# Mutating a nanobody against a Nitrospina J domain-containing protein

This site on a J domain-containing protein from Nitrospina posed a mixed chemical problem. Its helices presented hydrophobic side chains among charged ones, so a binder had to cover nonpolar surface without burying charges that lacked partners.

Target sequence: MFDKLFDWMKKNEPSKEAPPETAELTPEAKQALIKNWYATLGVPEGSDLGTCRRAWKQLLAKYHKDLISEDDDAQQEASRMTQRINEAYRGLQDELF

Starting nanobody (VHH): EVQLQESGGGLVQAGGSLRLSCAASGSISSYRIAGWYRQAPGKQREVVAVITSGGITNYVDSVKGRFTISRDNAKNTVYLQMNSLKPEDTAVYYCNVRAGLSGADQEWGKGTLVTVSS

All structures and binding effects described here were predicted, not measured. Numbering is sequential along each chain and follows no antibody scheme.

In the starting design, the first running best, CDR2 lay against target L33, N36, R84 and E87. CDR1 and CDR3 both reached target W37, while framework residues met the target's N-terminal region.

## R to N at position 32, T to S at position 57

This design came out behind the start in the prediction. In CDR1, R32 had rested against target W37 and formed salt bridges with D94 and E95, whereas T57 in CDR2 only grazed target N36. Asparagine offered neither arginine's reach nor its charge, but no reliable pose emerged to confirm that explanation.

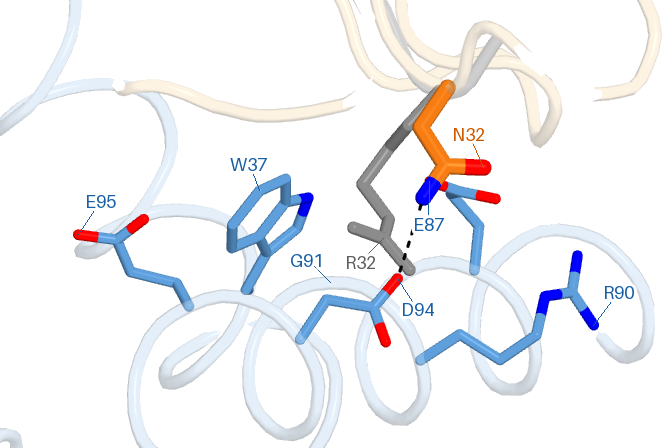
R to N at position 32 near target W37, D94 and E95, with the old side chain gray, the new one orange and target residues blue. Throughout, dashed lines are the polar contacts of just the one model drawn; only those that persist from model to model count as bonds in the text.

## R to L at position 32, G to S at position 54

The modelled interaction got much stronger, making this the running best. Binder L32 gave up the salt bridges but lay against target W37 and E87. In CDR2, G54 had offered only a backbone hydrogen bond to target E87; S54 bonded to R84 and E87 through both backbone and side chain, and touched Q83. Nonpolar cover for the tryptophan and a hydroxyl for the charged pair may both have helped.

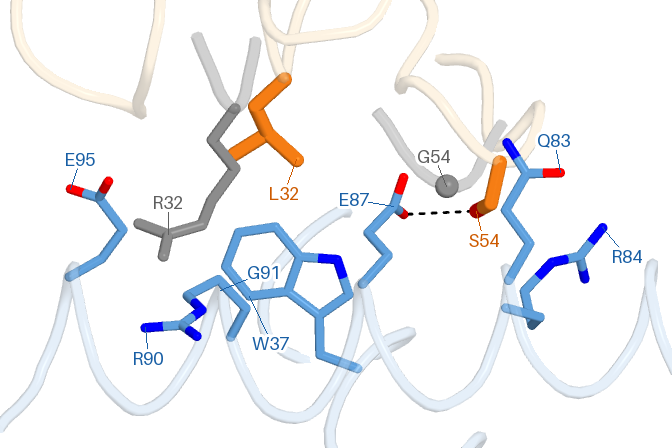
R to L at position 32 and G to S at position 54, with target W37, R84 and E87.

## L to N at position 32, R to L at position 98, L to I at position 101

These mutations underperformed badly in silico. Binder N32 hydrogen-bonded to target E87 but lost W37. In CDR3, L98 kept arginine's contact with target L25, while I101 exchanged target K30 and I34 for L25 and L33. The nanobody sat differently overall, making blame hard to assign.

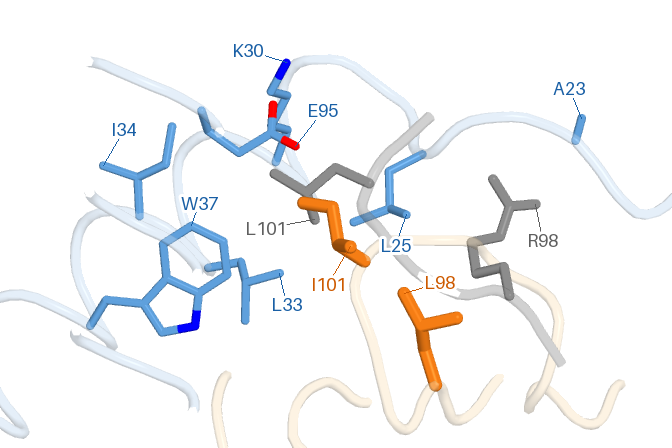
L to I at position 101 and R to L at position 98, with target L25, I34 and W37.

## S to G at position 54, I to E at position 56, L to A at position 101

The combination was predicted to be very harmful and gave no dependable pose. It removed the hydroxyl bonded to target R84 and E87, put a charge where CDR2's I56 had met target L33, and shortened the leucine spanning target K30, I34, W37 and E95. Any of these could have mattered.

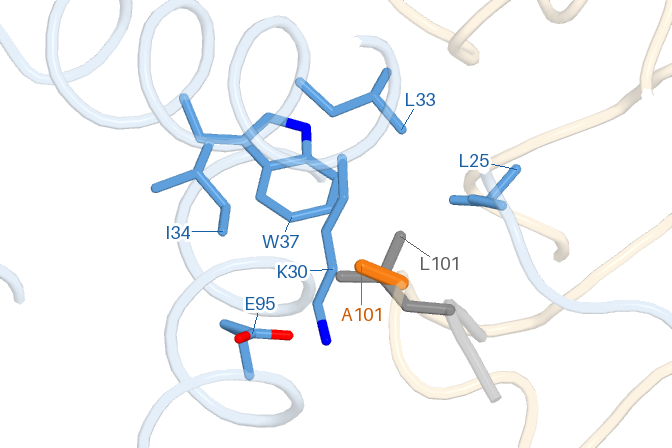
L to A at position 101, with target K30, I34, W37 and E95.

## S to P at position 54, Q to P at position 106

The two prolines fell far behind in the prediction, with their placement unresolved. Q106 in CDR3 had made no consistent contact. Proline lacks both a hydroxyl and a backbone NH, so it probably disrupted the bonds from position 54 to target R84 and E87, although either mutation could have distorted its loop.

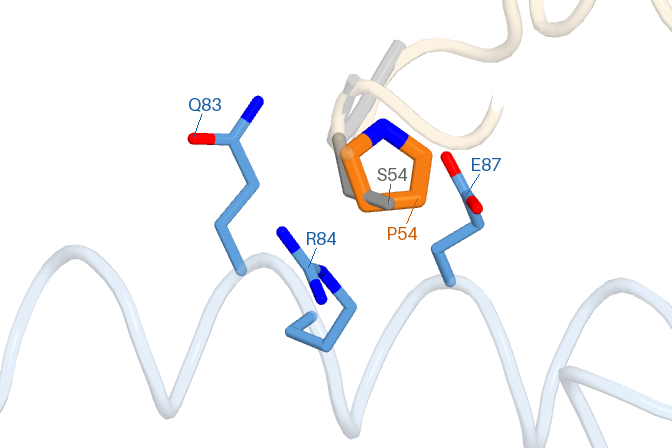
S to P at position 54, overlaid on the earlier pose beside target Q83, R84 and E87.

## L to N at position 32, L to A at position 101

Here the modelled interaction became much weaker, and no trustworthy complex formed. Both binder leucines had touched target W37, suggesting that a polar amide and a methyl group left too little hydrophobic surface against its ring.

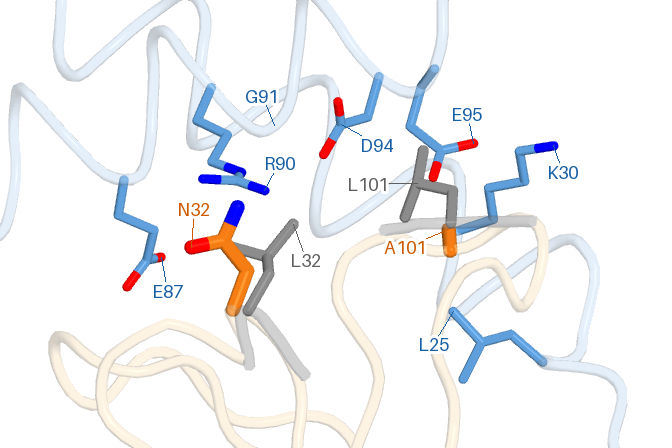
L to A at position 101 and L to N at position 32, with target K30, E87 and E95.

## N to Y at position 58, G to S at position 100

This pair came out ahead in the prediction and joined the running best. In CDR2, N58 had touched only target A29, whereas Y58 covered E28, A29 and A32. The small alanines plausibly left room for a ring against the helix. In CDR3, S100 merely brushed target E95 where glycine had made no lasting contact, but its contribution was not isolated.

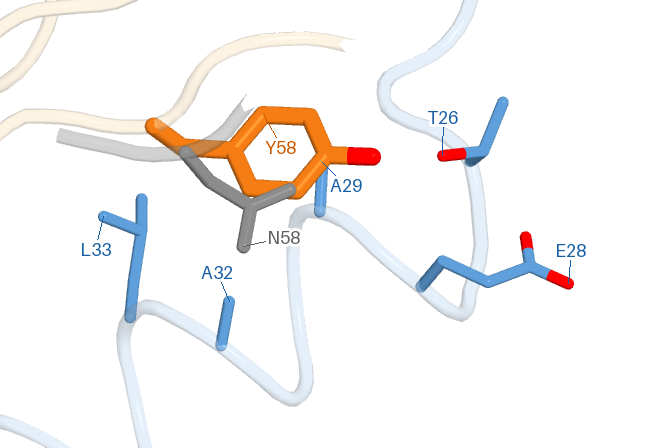
N to Y at position 58, with target E28, A29 and A32.

## T to I at position 52, Y to K at position 58, R to G at position 98

The design heavily underperformed the new running best in silico and could not be placed reliably. In CDR2, T52 had touched target L33 and hydrogen-bonded to E87, a bond unavailable to isoleucine's side chain. Also gone were the ring at 58 and the arginine that had reached target L25 and the A23 backbone.

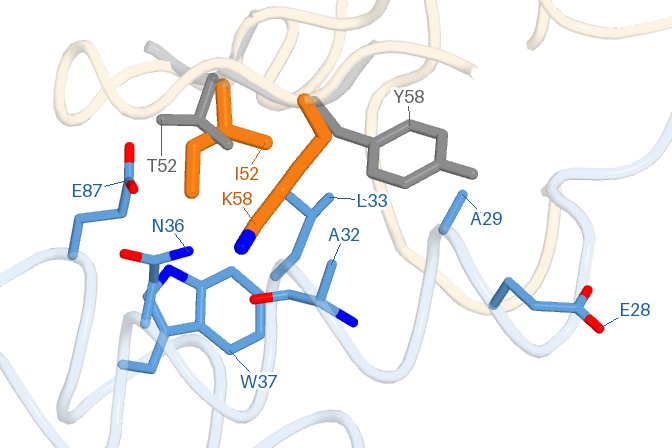
Y to K at position 58 and T to I at position 52, overlaid on the earlier pose near target A29, L33 and E87.

## T to I at position 52, S to V at position 100

A large predicted loss followed, with no settled pose. Because binder S100 had hardly engaged target E95, the likelier cause was the loss of threonine's hydroxyl beside target E87, though valine may have contributed.

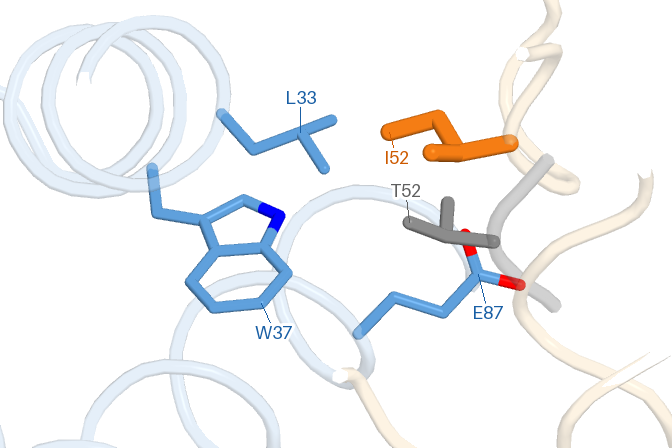
T to I at position 52, with target L33, W37 and E87.

## S to N at position 53, I to Y at position 56, A to R at position 104

Together these were predicted to be helpful, and all three entered the running best. Binder I56 had touched target N36 and R84; Y56 lay along A32, L33 and N36 and hydrogen-bonded to the A32 backbone. A ring with a polar tip apparently suited that helix.

In CDR2, N53 lost serine's side-chain bond to target E87 but made backbone bonds to Q83 and E87. Position 104 in CDR3 had no persistent contact before or after.

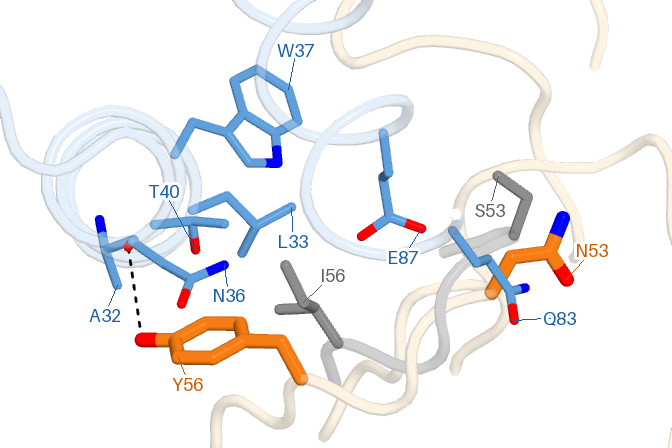
I to Y at position 56 and S to N at position 53, with target A32, N36, Q83 and E87.

## N to D at position 53, S to A at position 54

The prediction put this design far behind and left its pose uncertain. Both original residues had hydrogen-bonded to target E87. Aspartate may have repelled that glutamate, while alanine removed one of its hydroxyl partners.

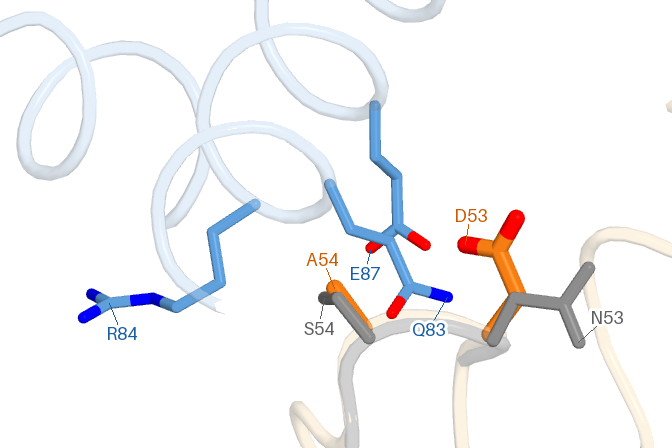
S to A at position 54 and N to D at position 53, overlaid on the earlier pose beside target Q83, R84 and E87.

## S to E at position 54, Y to T at position 56

The modelled interaction weakened sharply. Binder E54 kept the backbone bond to target E87 but replaced the hydroxyl bond with a nearby like charge, probably an unfavorable trade. Binder T56 gained a hydrogen bond to target N36 while losing both contacts with A32.

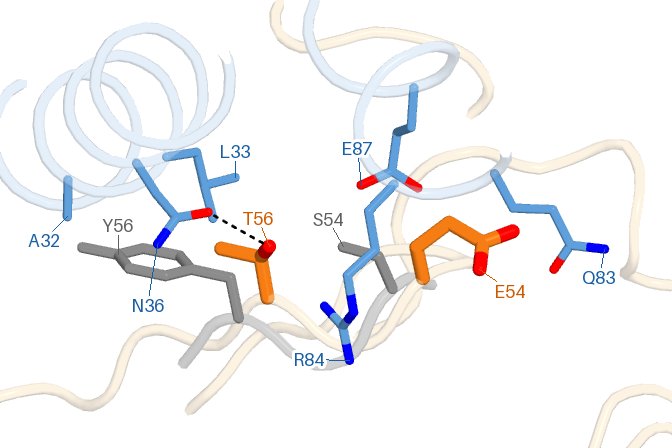
S to E at position 54 and Y to T at position 56, with target A32, N36 and E87.

## N to S at position 53, S to G at position 54, Y to I at position 56

Restoring these starting residues was predicted to do substantial harm. Binder S53 regained its side-chain bond to target E87, but G54 made only backbone bonds, and I56 touched only target N36. The recovered bond apparently could not offset the missing hydroxyl at 54 and ring at 56.

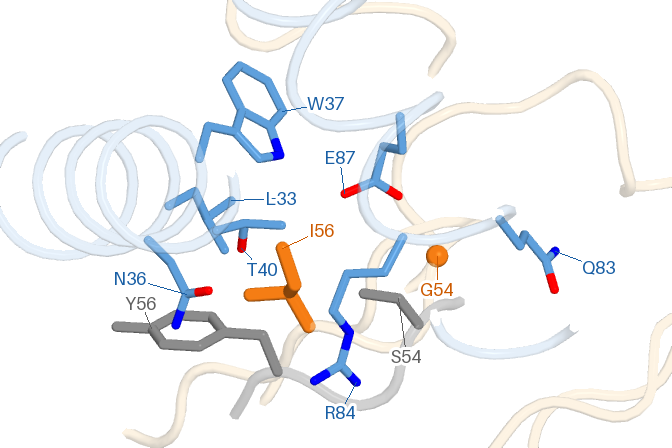
Y to I at position 56 and S to G at position 54, with target L33, N36, R84 and E87.

## Y to E at position 58, S to G at position 100

In silico, this pair underperformed by a wide margin. Binder E58 kept only target A32 of tyrosine's partners, and its charge may have sat poorly near target E28. Binder I33 and T52 also lost target L33, and Y56 lost its hydrogen bond. Like serine, G100 just skimmed target E95, pointing suspicion toward position 58.

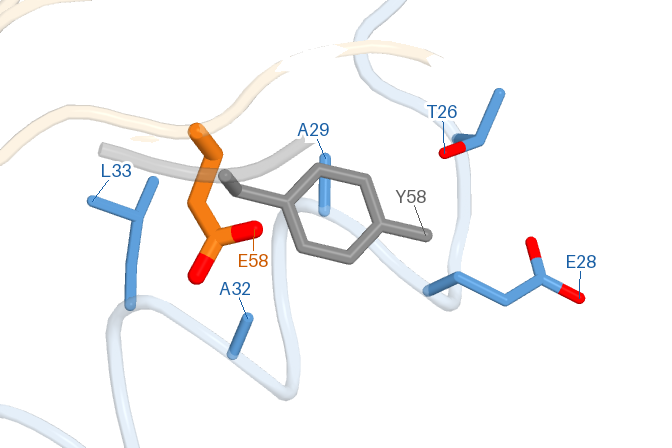
Y to E at position 58, with target E28, A29 and A32.

## T to D at position 52, N to S at position 53, L to S at position 101

Predicted binding was far weaker, and no credible pose emerged. Aspartate introduced an acid where threonine had bonded to target E87, while S101 replaced the leucine covering target L33, I34 and W37. Repulsion and lost hydrophobic contact seemed likelier causes than S53, which earlier running bests had carried.

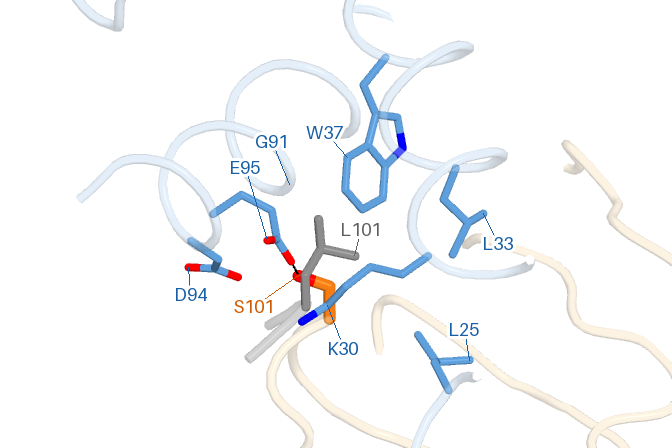
L to S at position 101, with target L33, W37 and E95.

## S to N at position 54, Y to I at position 58

This design trailed far behind the running best in the prediction. Binder N54 retained serine's types of contact with target R84 and E87, and I58 traded target E28 for L33. The pose shifted, with binder I33 and T52 losing target L33. Side-chain shape may have mattered, but the local contacts did not explain so large a loss.

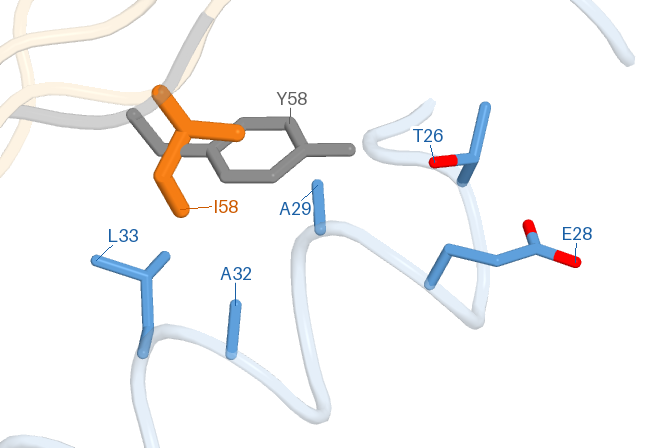
Y to I at position 58, with target E28, A29, A32 and L33.

## The resulting design and the target's preferences

The overall best came out far ahead of the start in the prediction, with a confidently modelled interface. It carried the new residues L32, N53, S54, Y56, Y58, S100 and R104.

Final sequence: EVQLQESGGGLVQAGGSLRLSCAASGSISSYLIAGWYRQAPGKQREVVAVITNSGYTYYVDSVKGRFTISRDNAKNTVYLQMNSLKPEDTAVYYCNVRASLSGRDQEWGKGTLVTVSS

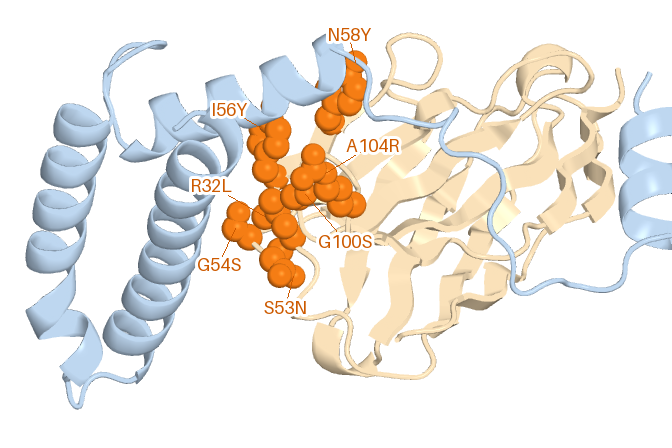
The whole final complex, with the target pale blue, the binder pale orange and side chains changed from the start as orange spheres.

The predictions favored leucines at binder positions 32 and 101 around target W37, small hydroxyl-bearing residues at 52 and 54 beside target E87, and tyrosines at 56 and 58 along the target helix from E28 to N36. Binder position 53 contributed backbone bonds, while S100 and R104 had little evident role. Because mutations always came in groups, these preferences remained inferences.

The predictions disfavored designs with acids in CDR2, especially near target E87, and those that removed the hydroxyls at 52 or 54, replaced either tyrosine, put asparagine at 32, or shortened the leucine at 101.